# A helical minibinder against SOSS complex subunit B1

Target, SOSS complex subunit B1 from Colocasia esculenta: MMILLKDIVPSAANSVNTKFILLEKGNIRASKKCVVVNGVNKLQETKECMTLVADESASVHFLLWNTECEAFEPGDIVQLTNGIFSYHRNKLVLRSGRKGKAEKVGEFTMLFVEKPNMSEVQWQANESDAKKLKESVTSTELQKPPS

Starting minibinder, 78 residues: NEEELSEIERTIRRQFRLIKNGIERFLKRKDLSAEKRERLNRIRREFERKAEEAEDDSEAAQKIAEEAREALAAVQAQ

Predicted structure:
Amino acid sequence: MMILLKDIVPSAANSVNTKFILLEKGNIRASKKCVVVNGVNKLQETKECMTLVADESASVHFLLWNTECEAFEPGDIVQLTNGIFSYHRNKLVLRSGRKGKAEKVGEFTMLFVEKPNMSEVQWQANESDAKKLKESVTSTELQKPPS
Amino acid sequence: NEEELSEIERTIRRQFRLIKNGIERFLKRKDLSAEKRERLNRIRREFERKAEEAEDDSEAAQKIAEEAREALAAVQAQ
Repeated sequence: MMILLKDIVPSAANSVNTKFILLEKGNIRASKKCVVVNGVNKLQETKECMTLVADESASVHFLLWNTECEAFEPGDIVQLTNGIFSYHRNKLVLRSGRKGKAEKVGEFTMLFVEKPNMSEVQWQANESDAKKLKESVTSTELQKPPS
Repeated sequence: NEEELSEIERTIRRQFRLIKNGIERFLKRKDLSAEKRERLNRIRREFERKAEEAEDDSEAAQKIAEEAREALAAVQAQ
């Protein structure tokens, strides 16, 4: 089920199905680690690239990883299937994750707004929800603060 | 209010940059007909002219960006 960016809620679930236009693409950050695979030393590279994306309702930071980092350019319209909206390195971001898929479906003609940015919204659990989170291992939803 | 106005200006600059880059990417396509190339060059010229005229008027700038996106969509649909 397709959902507007303004309606996403932080969750550990791969449940976000949405479409947006890529507005800005940050620098690719790469790290290399030497690992042993089948008794042979290999360099294994992981790449990340933070982007700003938007639809008609809101914007959000969208984290590209590995091959995604080179697959998209500003102006591309991207469809995200089974994405995750959750914290990564203390920043709330949208990403495809292991189970999701991001694919280009168009270019340039999508209407967008840049506010609110869903990564910048102050997401808070009220005192009741914080207590319940300790009691429910399956609940990770947070309430959206009033704007 | 000054922070809010600065963000609007930043958004408009980004919209204009995306439009300019989009036109340039279309013009570099190898399968582009002469008719589409002429239409794209006309869109670019009109967009650049209007963008210069809409210096401080954020409402006018938004309308210019929307018009350019619509024109690009029409060329893309041909």

The site combines the target's strand residues L23, E24, K104 and E107 with loops carrying P74 and the stretch from F108 to K115. Binder helix 1 lies along it, with charged residues flanking a central leucine, while helix 3 reaches target T109.

All structures here are modelled, and every effect on binding is a computational judgment of the modelled interface, not a measurement. Each candidate is built on and compared with the incumbent, the best design up to that point.

## Around target F108 and T109

The first candidate, G22A, is predicted to be tolerated, ranking about level with the starting design, which remains the incumbent. Binder G22, in helix 1, only grazes target F108, whereas alanine packs against the ring. There appears to be room for a methyl group, but no evident reward for it.

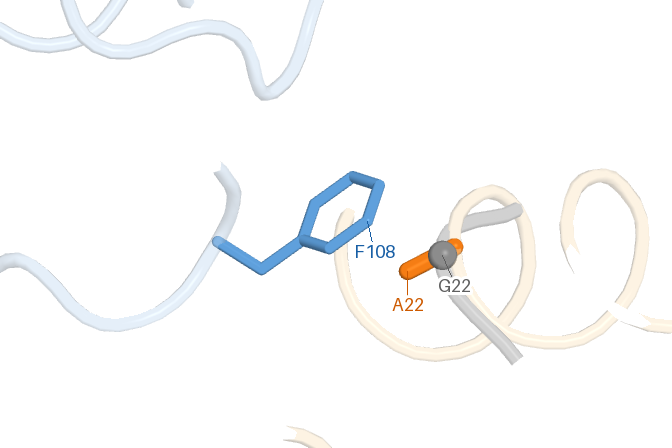
G22A beside target F108, with the old side chain gray, the new one orange and target residues blue. Here and below, any dashes link polar atoms that lie close in one sampled model; the text counts only contacts that most of the models share.

R25N is computed to be neutral and is not kept. One turn further along, binder R25 hydrogen-bonds to the backbone of target P74 and forms salt bridges with D76 and E107, but also approaches the like-charged K104. Asparagine retains only the packing on F108, while binder R69 gains contact with target L111. That contact and relief from repulsion may offset the lost polar interactions.

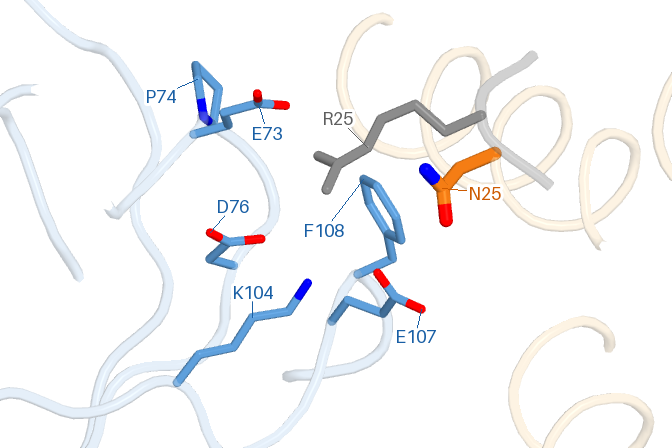
R25N with target P74, D76, K104, E107 and F108.

In helix 3, A73Y is also predicted to be tolerated, without displacing the incumbent. Tyrosine rests on target T109 as alanine does, so the ring finds no new partner. Elsewhere, binder T11 loses its hydrogen bond to target E114.

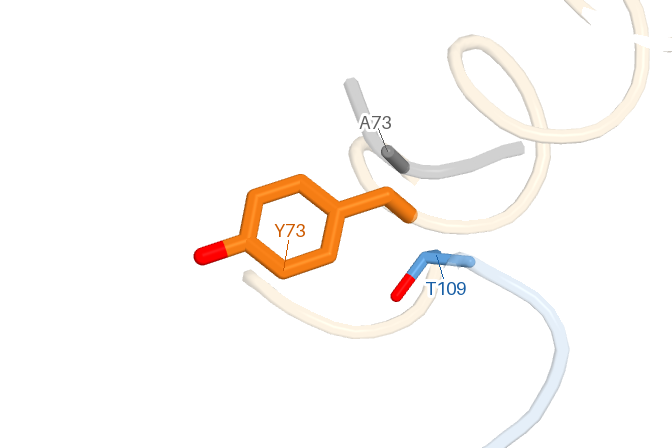
A73Y next to target T109.

## The target loop from L111 to E114

The computed effect of E66A is negligible, and the mutation is left behind. The helix 3 glutamate merely brushes target L111, and alanine makes no lasting contact, which suggests a peripheral position.

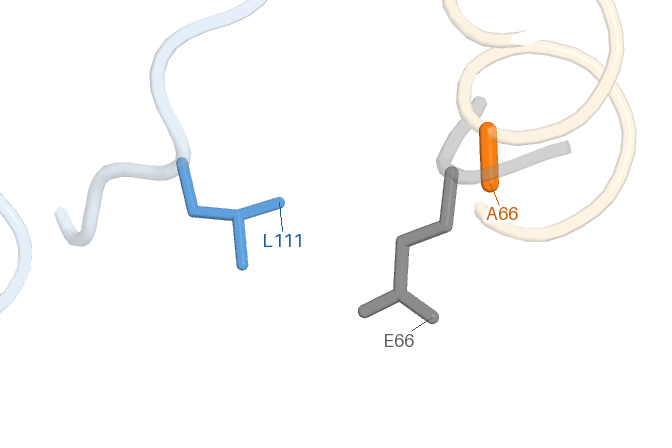
E66A near target L111.

T11N, in helix 1, is predicted to be tolerated but is not adopted. Threonine packs against and hydrogen-bonds to target E114, whereas asparagine only skims F112, V113 and E114. Binder E7 also loses its salt bridge to target K115, while binder R14 gains packing on F112. These shifts may roughly cancel.

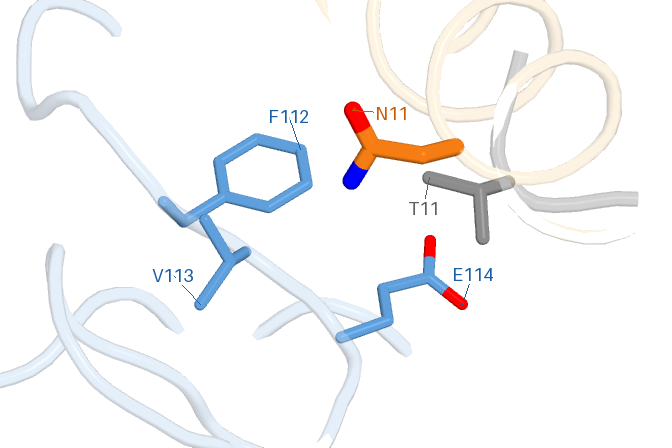
T11N alongside target F112, V113 and E114.

## The middle of helix 1

R14F+G22S is computed to be unfavorable and is discarded. In the incumbent, binder R14 packs against target L23 and E114 and forms salt bridges with E24 and E114, while G22 lies near F108. The candidate cannot be placed reliably on the target. Phenylalanine cannot pair with acidic side chains, a plausible cause, but the serine may also contribute.

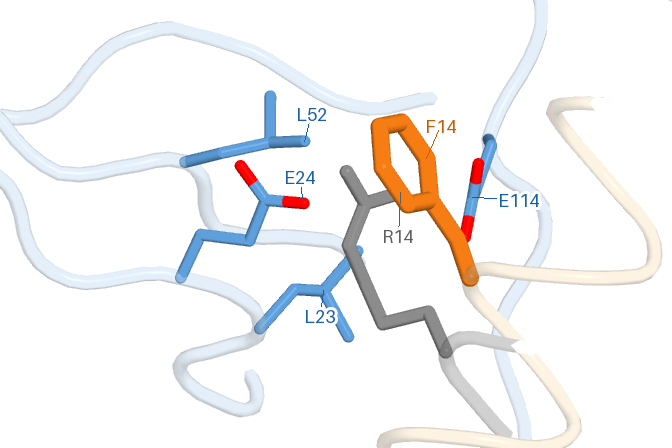
R14F with target L23, E24, L52 and E114.

The prediction for L18A+G22H is damaging, so the incumbent stands. Binder L18 normally lies against the nonpolar patch of target L23, P74 and F112. Alanine would cover less of it, and histidine might crowd F108 where glycine scarcely reaches it. With no dependable bound structure, these explanations cannot be separated.

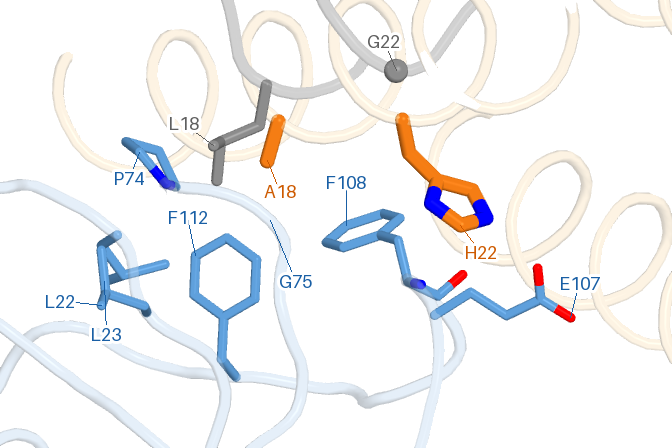
L18A+G22H with target residues including L23, P74, F108 and F112.

R14F+F26M is likewise computed to be unfavorable, and neither mutation is retained. It removes the R14 salt bridges and replaces a binder phenylalanine lying at the margin of target E107 and F108. Again the binding mode is uncertain. The recurrence of R14F casts suspicion on it, although neither pair isolates its effect.

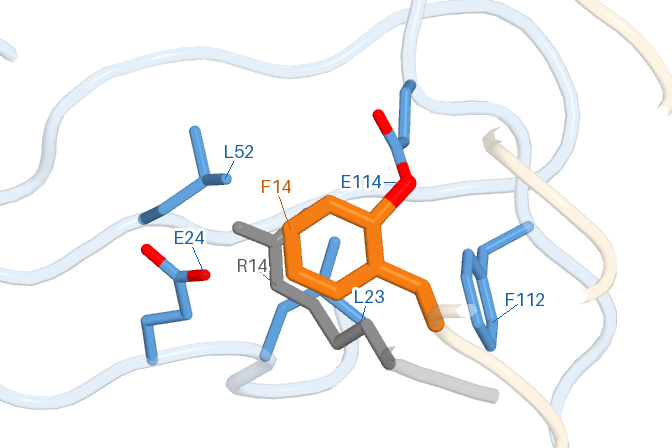
R14F amid target L23, E24, L52, F112 and E114.

I19A is predicted to be strongly advantageous and becomes the incumbent. Neither isoleucine nor alanine at this helix 1 position keeps contact with the target. The difference appears in helix 3, where binder R69 now hydrogen-bonds to the backbone of target T109 and packs against L111. A smaller side chain may let the helices settle differently and bring R69 into reach, though the contacts do not establish that mechanism.

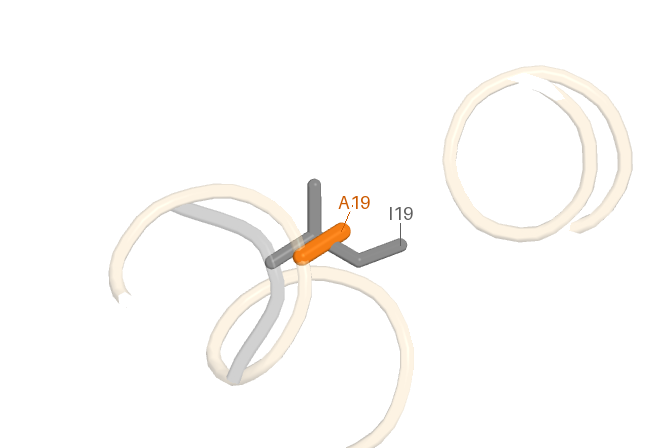
I19A, with no target residue close enough to be drawn.

## The flanks of the site

E7D+N21R is computed to be favorable, and both mutations are carried forward. Near the start of helix 1, aspartate preserves glutamate's packing and salt bridge with target K115. Arginine at binder position 21 packs against target F108, as asparagine does. Because the partners are unchanged, the contacts neither explain the gain nor assign it to one mutation.

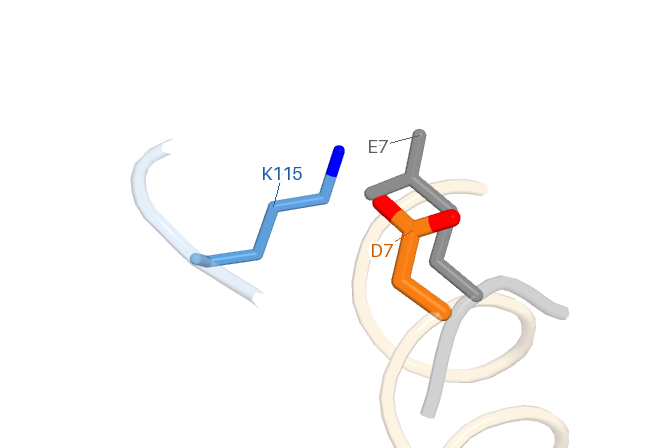
E7D beside target K115.

R21G is predicted to be damaging, and the arginine stays. Glycine loses nearly all contact with target F108. Binder T11 also gives up its hydrogen bond to target E114, although binder R25 gains a salt bridge with D76. Lost coverage of the ring and glycine's poor helix propensity are both plausible causes. This supports a side chain at position 21 without showing that arginine surpasses asparagine.

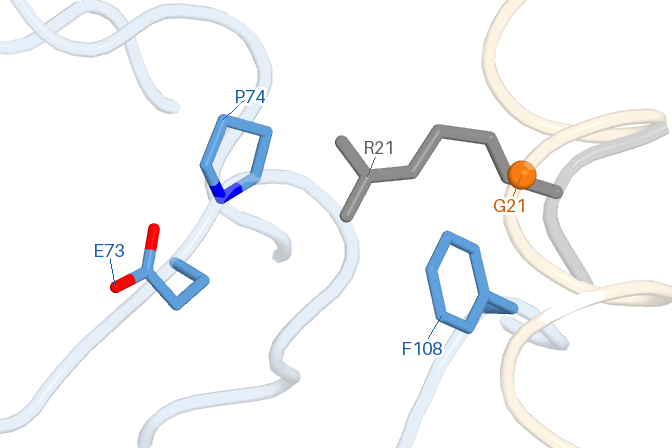
R21G with target E73, P74 and F108.

E66D is computed to make little difference and is not kept. Like alanine before it, aspartate lacks glutamate's glancing contact with target L111. Binder R14 gains packing on target F112, while the D7 salt bridge to K115 and the hydrogen bonds from binder T11 and R69 disappear. Those polar contacts seem able to lapse at little predicted cost.

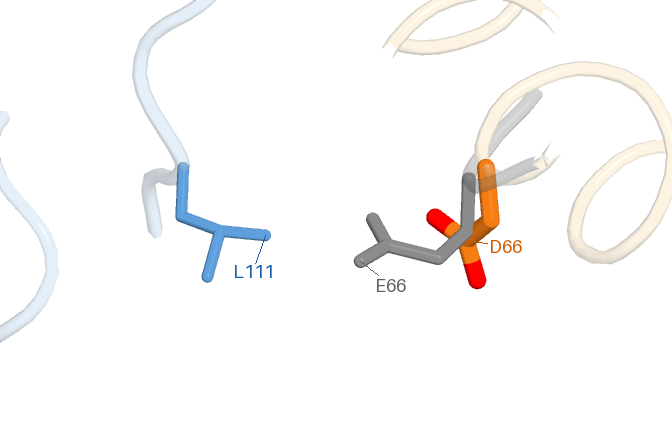
E66D near target L111.

## The faces of target F108 and F112

L18A+E66H is predicted to be severely damaging and is dropped. In this incumbent, binder L18 packs against both target F108 and F112, while E66 hardly reaches L111. No reliable complex emerges for the candidate. Since position 66 accepts other substitutions, removing the leucine is the likelier cause, though histidine at 66 is untested alone.

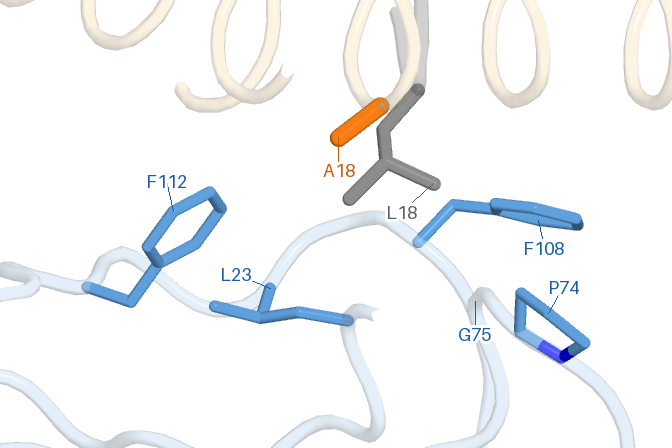
L18A with target L23, P74, G75, F108 and F112.

For G22Q, the computed effect is strongly unfavorable, leaving the incumbent in place. Where glycine grazes target F108, glutamine brushes G75, E107, F108 and T109 without packing firmly. Binder R17 gains a salt bridge with target E24, and binder R21 and R25 engage P74, but D7 loses its hold on target K115. A side chain much larger than alanine may force the helix to shift.

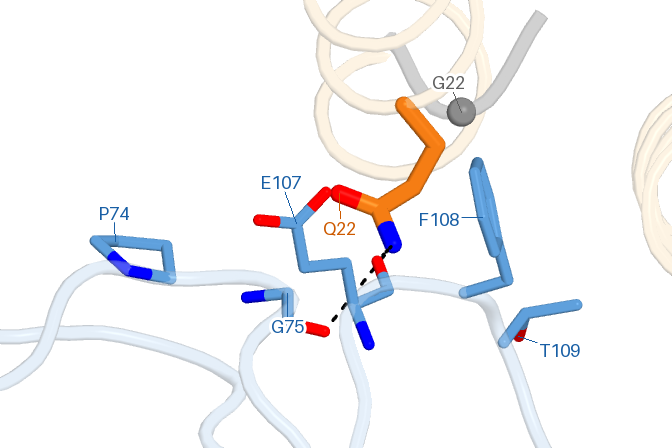
G22Q among target P74, G75, E107, F108 and T109.

T11H is predicted to be advantageous and joins the incumbent. Histidine keeps threonine's hydrogen bond and packing with target E114 and extends the packing to F112 and V113. Binder R10 also no longer lies close to the like-charged target K115. A ring that covers the loop while still hydrogen-bonding probably supplies what the looser asparagine does not.

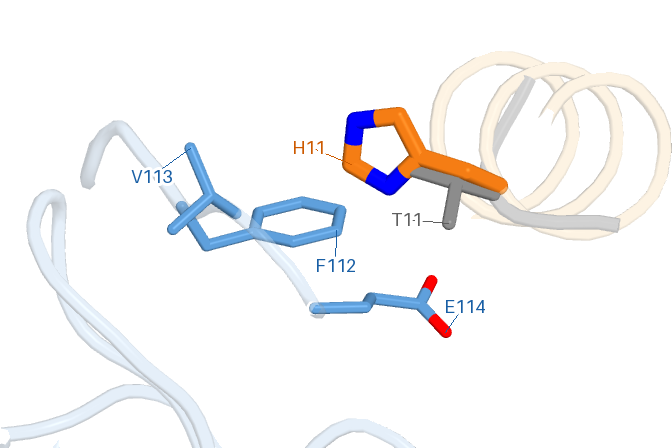
T11H against target F112, V113 and E114.

## Beside target E107

F26M, now on its own, is computed to be unfavorable and is not retained. Binder F26 lightly touches target E107, F108 and T109, and methionine keeps only faint contact with E107 and F108. New contacts form from binder R21 to target P74, R25 to D76, and Q76 to the E107 backbone, so the contacts explain the loss poorly. The result also means that R14F need not account for the earlier R14F+F26M outcome.

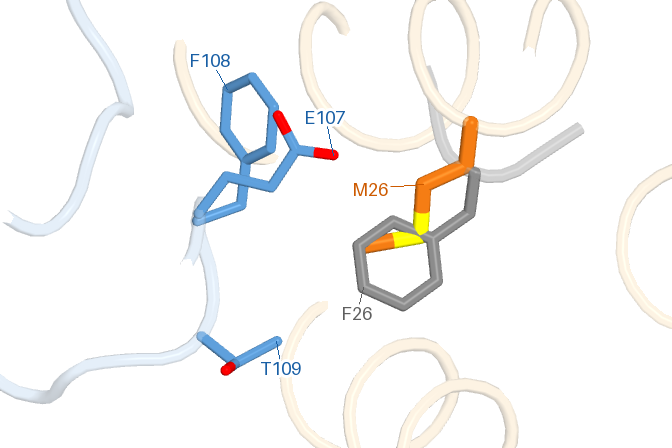
F26M near target E107, F108 and T109.

G22Q, applied to the incumbent carrying H11, is again predicted to be severely damaging and is discarded. Unlike glycine, which only grazes target F108, glutamine here packs on E107 and hydrogen-bonds to the backbones of G75 and E107. Binder R21 and R25 gain contacts with target P74 and D76, respectively, but both lose their packing on F108, and D7 loses its packing on K115. The new hydrogen bonds seem a poor exchange for a closely seated helix.

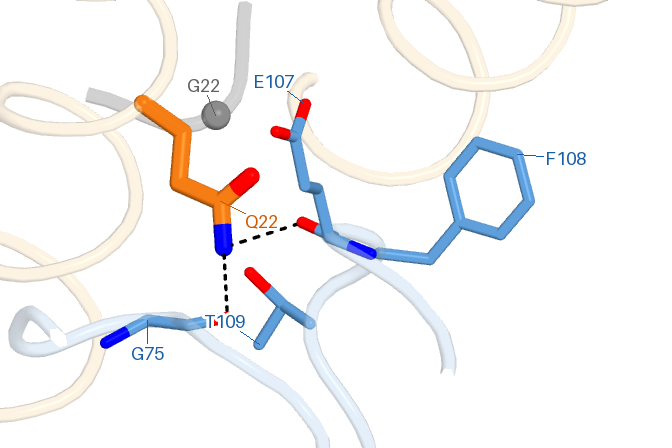
G22Q with target G75, E107, F108 and T109.

## What the target asks of a binder

The best design is E7D+T11H+I19A+N21R, which is predicted to bind far better than the starting design and has a confidently modelled interface.

Final sequence: NEEELSDIERHIRRQFRLAKRGIERFLKRKDLSAEKRERLNRIRREFERKAEEAEDDSEAAQKIAEEAREALAAVQAQ

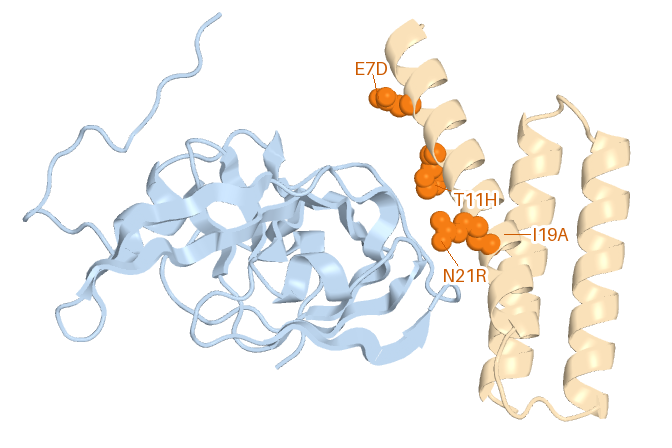
The whole final complex, with the target pale blue, the binder pale orange and side chains that differ from the start as orange spheres.

The predictions favor a helix that covers target P74, F108 and F112. Binder L18 provides the nonpolar center, with Q15 against F112 and the long side chains of R21 and R25 against F108. Histidine suits position 11, where it both packs and hydrogen-bonds. Complementary charges flank this center: binder D7 pairs with target K115, R14 with E24 and E114, and R25 and R29 with E107, although R25 is replaceable by asparagine.

Alanine is strongly preferred to isoleucine at binder position 19, apparently indirectly, and accompanies the engagement of R69 with target T109 and L111. Position 22 is best kept as small as glycine or alanine, and position 26 prefers phenylalanine to methionine. The single substitutions at 66 and 73 offer no gain. The predictions argue against glutamine at 22 and glycine at 21 and, less certainly because they occur only in pairs, against L18A and R14F.